# Minibinder design against a Parcubacteria DUF4314 protein

The target is a DUF4314 domain-containing protein from the Parcubacteria group.

Target sequence: MPTFLSDVPWEKLRVGQKVRSVLGNIGIITKLFMDRGEPTIEIRWEGIEHSSVIYHYWGEHIIFEEKL

Starting binder: SSVSIRSLVIVVLGAKNGVAEILVEADRPASAEDIRRVLERAGLEVISAKLRRRGPRPYYNVFLRVRSIDELYEVAERKRRSGRHLHFRQAPQ

The two are predicted to dock like this:
């Protein structure tokens, strides 16, 4: 059973960890920061020029590829 | 009335096999069908749209038929002049 990014405790997330979109695109966490009090994640997706910036809780559709 | 949304914030999660996955946040409450209509009026082909979180700034998971990710950015640029804005939430490399 896959682990979703939103299910990983914020304090366990690290820059460099691998994620996967539902479509199978591979992403790498490139930044972790607080945006107006909200845990926020920057992800660089394979083959895409710009990184995506999402709130941690938006990660319910993003697979966490690392073992905890 | 129909749709009162003035702007959508879009985060791209990637594209594969002519399908793009995006997350969308609206600036006010709206149904998934309202989001589909806004995106279709902007020239995007919506495969599905699903409300993920209700509230004053709801968000949705949306799948689009696209030729490339660049198509999405071109649509956003075109719509800037119409008063309805598609804003991509991204950072430079």
């Amino acid at each position: 059973m896959p682990t979703f990014l939103s299910d990983v405790p914020w304090e366990k997330l690290r820059v460099g960890q691998k994620v996967r979109s539902v479509l199978g695109n591979i992403g790498i966490i490139t930044k972790l920061f607080m945006d107006r009090g909200e845990p926020t994640i920057e992800i660089r997706w394979e083959g895409i020029e710009h990184s995506s910036v999402i709130y941690h809780y938006w990660g319910e559709h993003i697979i966490f590829e690392e073992k905890l | 009335s129909s749709v009162s949304i003035r702007s959508l914030v879009i985060v791209v999660l990637g594209a594969k096999n002519g399908v793009a996955e995006i997350l969308v946040e609206a600036d006010r409450p709206a149904s998934a069908e309202d989001i589909r209509r806004v995106l279709e009026r902007a020239g995007l082909e919506v495969i599905s749209a699903k409300l993920r979180r209700r509230g004053p700034r709801p968000y949705y998971n949306v799948f689009l038929r696209v030729r490339s990710i660049d198509e999405l950015y071109e649509v956003a640029e075109r719509k800037r002049r119409s008063g309805r804005h598609l804003h991509f939430r991204q950072a430079p490399q």

All structures and binding effects described here are predicted by computation, and none has been measured.

## 1. L13K + E25F + R89Q

Binder L13, on the first strand, packs against target W45 and I62, and E25, on the second, rests on target W58. Binder loop residue R89 forms a salt bridge with target D35, lies against V53 and Y55, and shares a backbone hydrogen bond with V53.

The mutant scores far below the parent sequence, with no reliable binding pose. Lysine brings charge to a hydrophobic contact and glutamine cannot form the salt bridge, but the three effects cannot be separated.

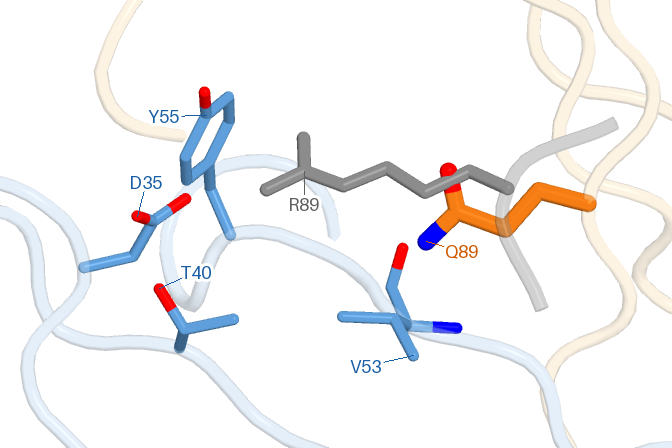
R89Q, overlaid on the parent pose near target D35, V53 and Y55, with the old side chain gray, the new one orange and target residues blue. The close-ups each come from a single predicted structure, whose polar contacts are dashed; the discussion ignores those that don't recur across predictions.

## 2. V11D

Binder V11, on the first strand, nestles against target S52, I54 and W58.

Aspartate scores far below valine, and no dependable complex is predicted. Burying a carboxylate against isoleucine and tryptophan is probably costly, and aspartate also suits a strand poorly.

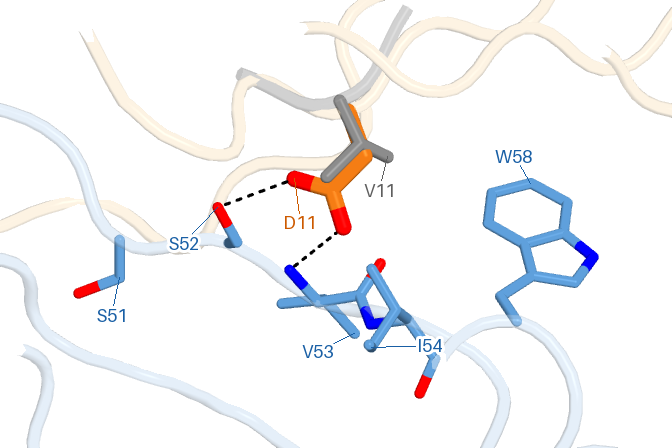
V11D beside target S52, I54 and W58.

## 3. V11L

The same binder valine, touching target S52, I54 and W58, now becomes leucine.

This mutant also scores far below the parent sequence and finds no settled pose. Hydrophobicity alone is apparently insufficient: the site seems to need valine's compact, β-branched shape.

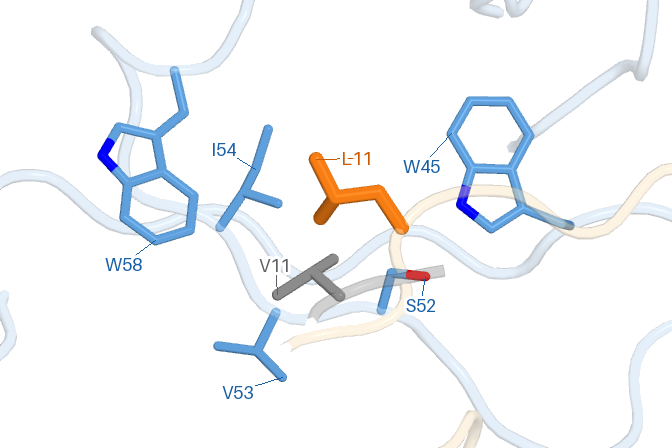
V11L, overlaid on the parent pose near target S52, I54 and W58.

## 4. Y59F

On the binder's fourth strand, Y59 packs against target Y57 and W58 and hydrogen-bonds to E60.

With phenylalanine, the design scores far below the parent sequence and its placement becomes uncertain. Only the hydroxyl is removed, which suggests that the bond to target E60 helps anchor the ring.

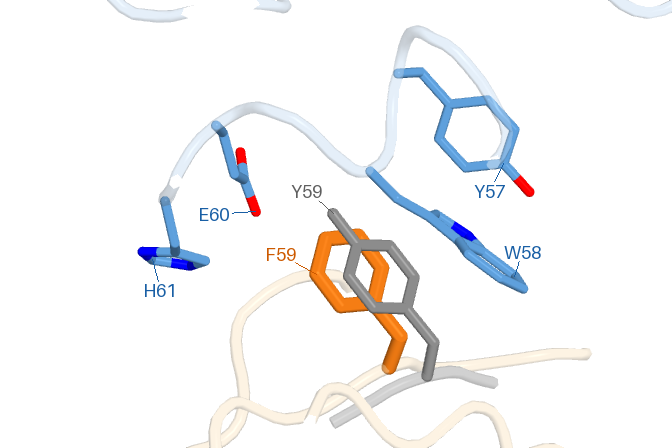
Y59F with target Y57, W58, E60 and H61.

## 5. R52H

Binder R52, on the third strand, both packs against and hydrogen-bonds to target H61.

The mutant scores far above the parent sequence and replaces it. H52 still touches target H61 but hydrogen-bonds to E60 instead. In the adjoining binder loop, R54 gains a salt bridge with target D7 and contact with E60, while P56 meets target Y57. Binder E21 loses target V22, and R89 loses its backbone bond to target V53. The shorter histidine may let this edge of the binder settle more closely against the target helix.

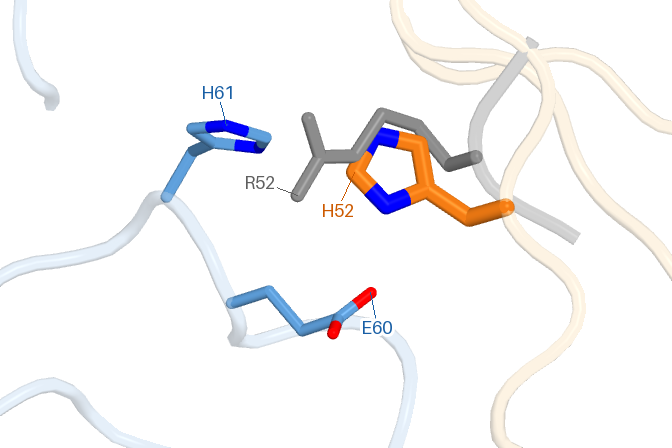
R52H next to target E60 and H61.

## 6. R54W + R89K + A91Y

All three sites lie in binder loops. R54 pairs with target D7 and touches E60, R89 pairs with D35 and touches V53, and A91 rests on E42.

Together the substitutions score far below the parent sequence, leaving no credible pose. Tryptophan gives up a salt bridge, and tyrosine may be too large for alanine's place. Lysine keeps the charge and seems the mildest change, although none is tested alone.

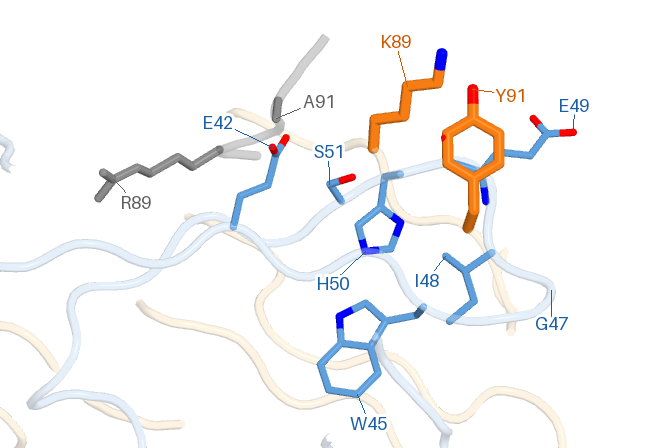
R89K and A91Y, overlaid on the parent pose near target E42, H50 and S51.

## 7. L51F

Binder L51 lies on the third strand and makes no lasting contact with the target.

The substitution scores far below the parent sequence. F51 does not engage the target either. Binder L13 gains a backbone bond to target W45, and binder R57 moves away from the like-charged target R36, so the contacts do not explain the drop. The larger ring may disturb the binder's own packing.

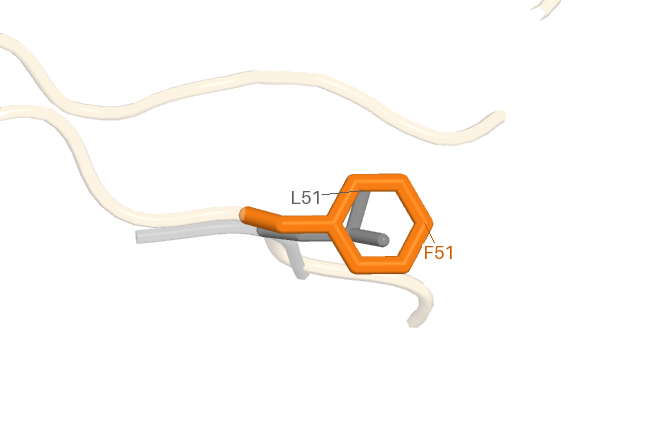
L51F, with no target residue close enough to be drawn.

## 8. V3A + H87R + Q90R

Binder V3, in a loop, and H87, on the fifth strand, have no consistent target contacts. Q90, in the binder's tail, lies against target H50.

This combination scores above the parent sequence and is carried forward. A3 and R87 remain off the interface, and R90 only grazes target V53. Binder V12 gains a backbone bond to target W45, R57 a salt bridge with E38, and A91 a contact with F33. Binder L13 leaves target W45, and R54 leaves D7 and E60. The benefit appears indirect and cannot be assigned to one substitution.

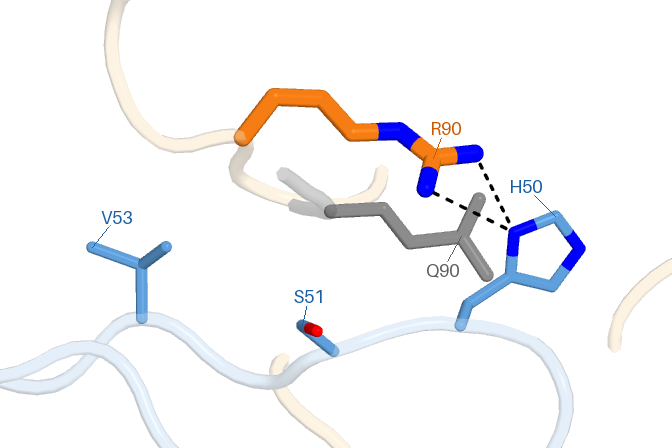
Q90R near target H50, S51 and V53.

## 9. L13W + K16R + E25L

Binder L13 touches target I62, and E25 touches W58. Binder K16, on the first strand, lies along target L23 and hydrogen-bonds to the backbone of G24.

The result scores far below the parent sequence. R16 and L25 keep the old contacts, while W13 reaches target I54, W58 and I62 and bonds to W45 through its backbone. However, binder V11 loses target V53, V12 loses its bond to W45, and binder L23 loses target H61. The bulky tryptophan may displace its neighbors, though the other substitutions could contribute.

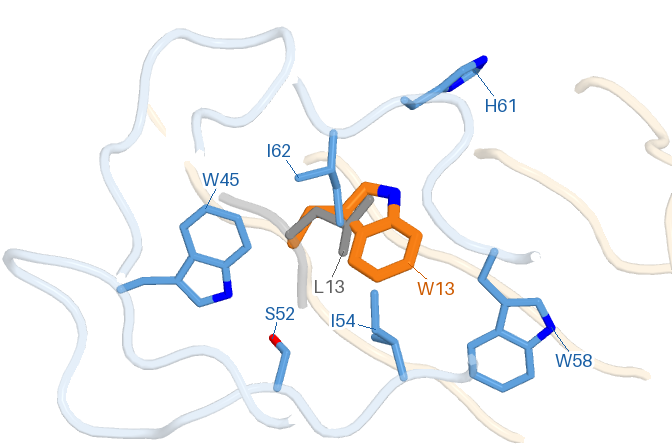
L13W among target W45, I54, W58 and I62.

## 10. A15S

Binder A15, on the first strand, makes a backbone hydrogen bond to target N25.

Serine scores below alanine. That bond survives, but three others disappear: binder V12 to target W45, K16 to G24, and the R57 salt bridge to E38. The hydroxyl finds no new partner and may unsettle the strand slightly.

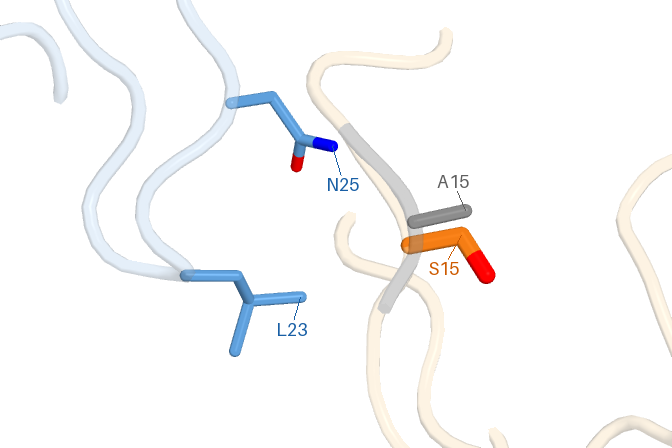
A15S beside target L23 and N25.

## 11. I10V + K16R + V19L

Binder I10, on the first strand, has no persistent target contact. K16 and second-strand V19 both touch target L23, and K16 also bonds to the G24 backbone.

The mutant scores about level with the parent sequence, which is retained. R16 packs against target L23 and G24 and bonds to both backbones, while L19 stays on L23. Binder P56 gains contact with target E38 as R57 loses its salt bridge there. These conservative changes seem tolerated, making K16R a less likely cause of the drop in mutant 9.

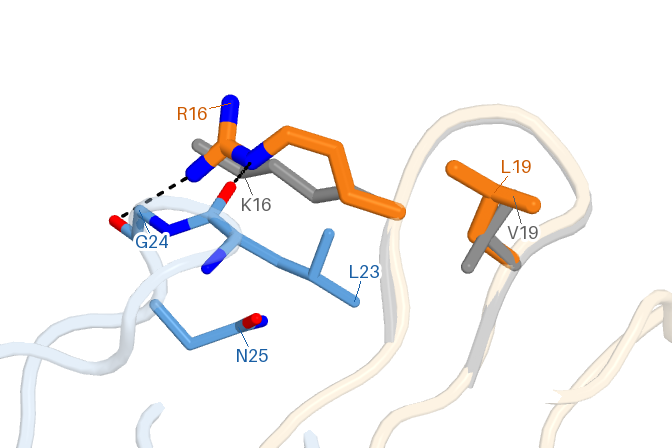
K16R and V19L around target L23, G24 and N25.

## 12. F63Y

Binder F63, on the fourth strand, rests against target L23.

Tyrosine scores essentially the same, so the parent sequence stands. The ring keeps its contact, and binder P56 picks up target E38. The added hydroxyl makes no bond to the target, suggesting that the ring is what serves here.

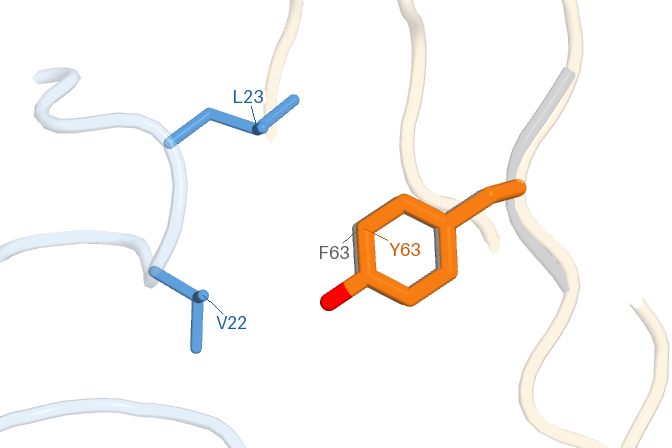
F63Y near target V22 and L23.

## 13. P56K + Y59L + A91P

Binder loop residues P56 and A91 touch target Y57 and F33, respectively. Binder Y59 packs against target Y57, W58 and H61 and hydrogen-bonds to E60 and H61.

The trio scores far below the parent sequence, and the pose shifts. K56 loses the target, L59 keeps only W58, and P91 moves to V53. Binder V11 also loses target S52 and V53, and V12 its bond to W45. Given the result for Y59F, removing the tyrosine is a likely contributor.

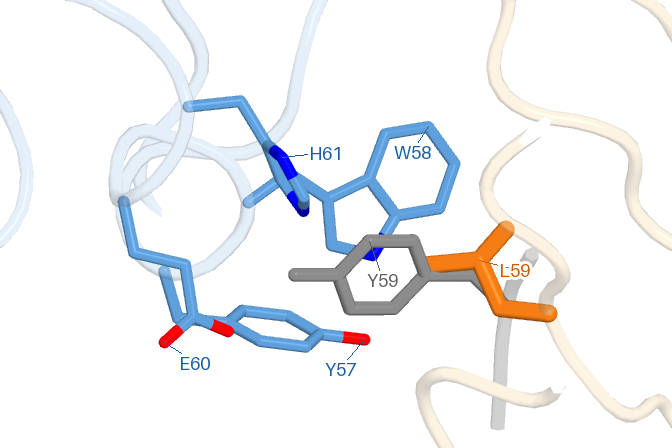
Y59L with target Y57, W58, E60 and H61.

## 14. N61Y

Binder N61, on the fourth strand, packs against target H61.

This mutant scores below the parent sequence. Y61 still touches the histidine, binder L13 regains target W45, and E21 gains S21 and V22. Hydrogen bonds are lost from binder V12 to target W45, A15 to N25, and R57 to Y55. The large ring may nudge the binder's sheet out of position.

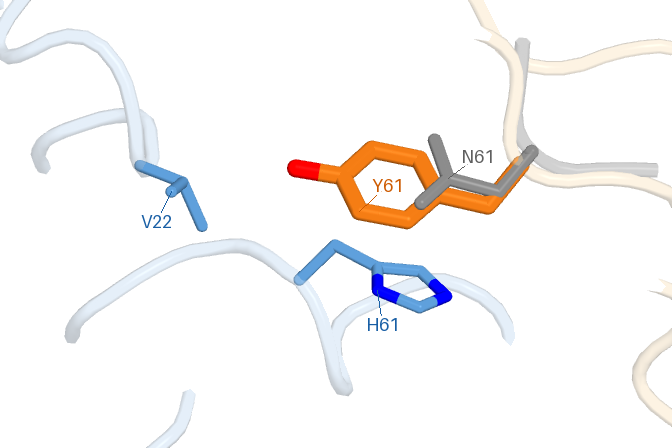
N61Y beside target V22 and H61.

## 15. A15G + R89I + R90K

Binder A15 bonds to target N25 through its backbone. R89 pairs with target D35 and packs against V53 and Y55, while R90 just brushes V53.

The design scores far below the parent sequence. G15 and K90 preserve the old contacts, but I89 no longer engages the target. Binder V11 loses target V53, and the bonds from V12 to W45 and K16 to G24 break. Losing the long cationic side chain at 89 is a plausible cause, and glycine may also loosen the first strand.

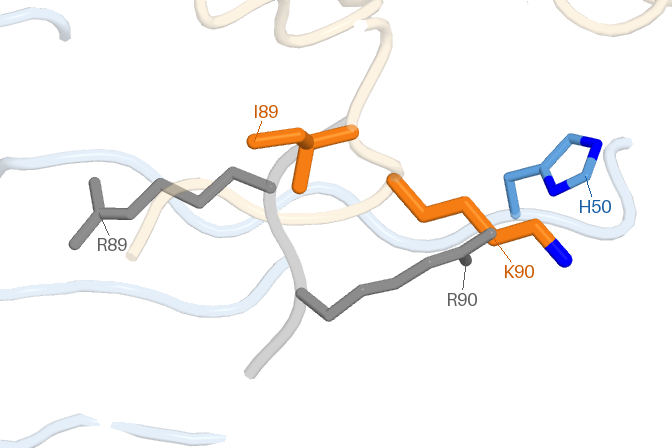
R89I and R90K near target H50, with the parent binder overlaid on the mutant's pose.

## 16. L13I + N61D + R89K

Binder L13 touches target I62, and binder N61 touches target H61. R89 again starts paired with target D35 and packed against V53 and Y55.

The mutant scores on a par with the parent sequence and is not adopted. I13 keeps its contact, D61 adds a hydrogen bond to target H61, and K89 retains arginine's contacts while adding a bond to Y55. The binder's V12 bond to target W45 and R57 salt bridge to E38 are lost, so neither seems indispensable. Roughly preserving size at 13 and 61, and charge at 89, appears sufficient.

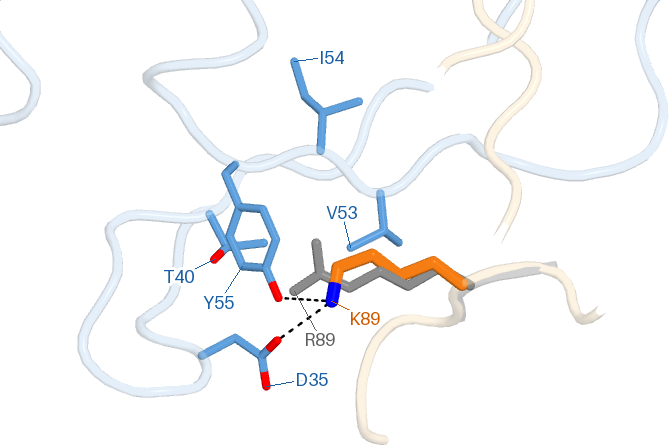
R89K among target D35, V53 and Y55.

## What the predictions favor

The best design is mutant 8, which carries V3A + R52H + H87R + Q90R. It scores far above the starting binder and has a confidently predicted interface.

Final sequence: SSASIRSLVIVVLGAKNGVAEILVEADRPASAEDIRRVLERAGLEVISAKLHRRGPRPYYNVFLRVRSIDELYEVAERKRRSGRHLRFRRAPQ

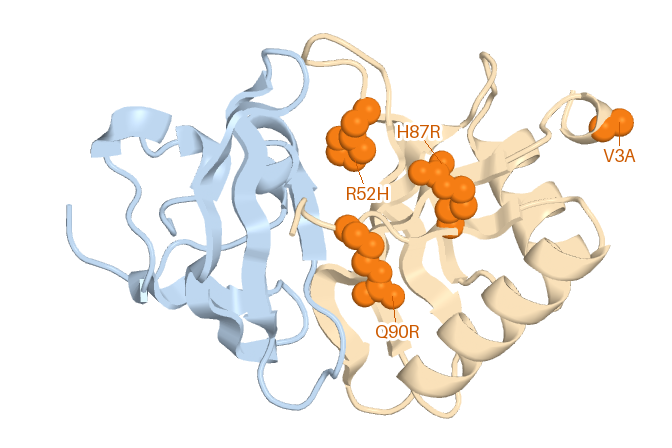
The final complex, with the target pale blue, the binder pale orange and side chains that differ from the start as orange spheres.

The predictions favor a closely fitted binder sheet over target I54, W58 and I62, with compact valine at binder position 11 and leucine or isoleucine at 13. Binder V12 and A15 supply backbone bonds, to target W45 and S52 and to N25, respectively. Against the target's Y57 to H61 segment, they favor tyrosine with its hydroxyl at binder position 59, histidine at 52, and a small polar residue at 61.

Binder position 89 appears to need arginine or lysine to reach target D35. The patch around target L23 is more permissive, accepting lysine or arginine at binder position 16, valine or leucine at 19, and phenylalanine or tyrosine at 63.

The predictions argue against charge or extra bulk at binder position 11, serine at 15, and large aromatics at 51 and 61. On weaker evidence from combined substitutions, they also disfavor lysine or tryptophan at 13, uncharged residues at 89, and tyrosine or proline in place of A91.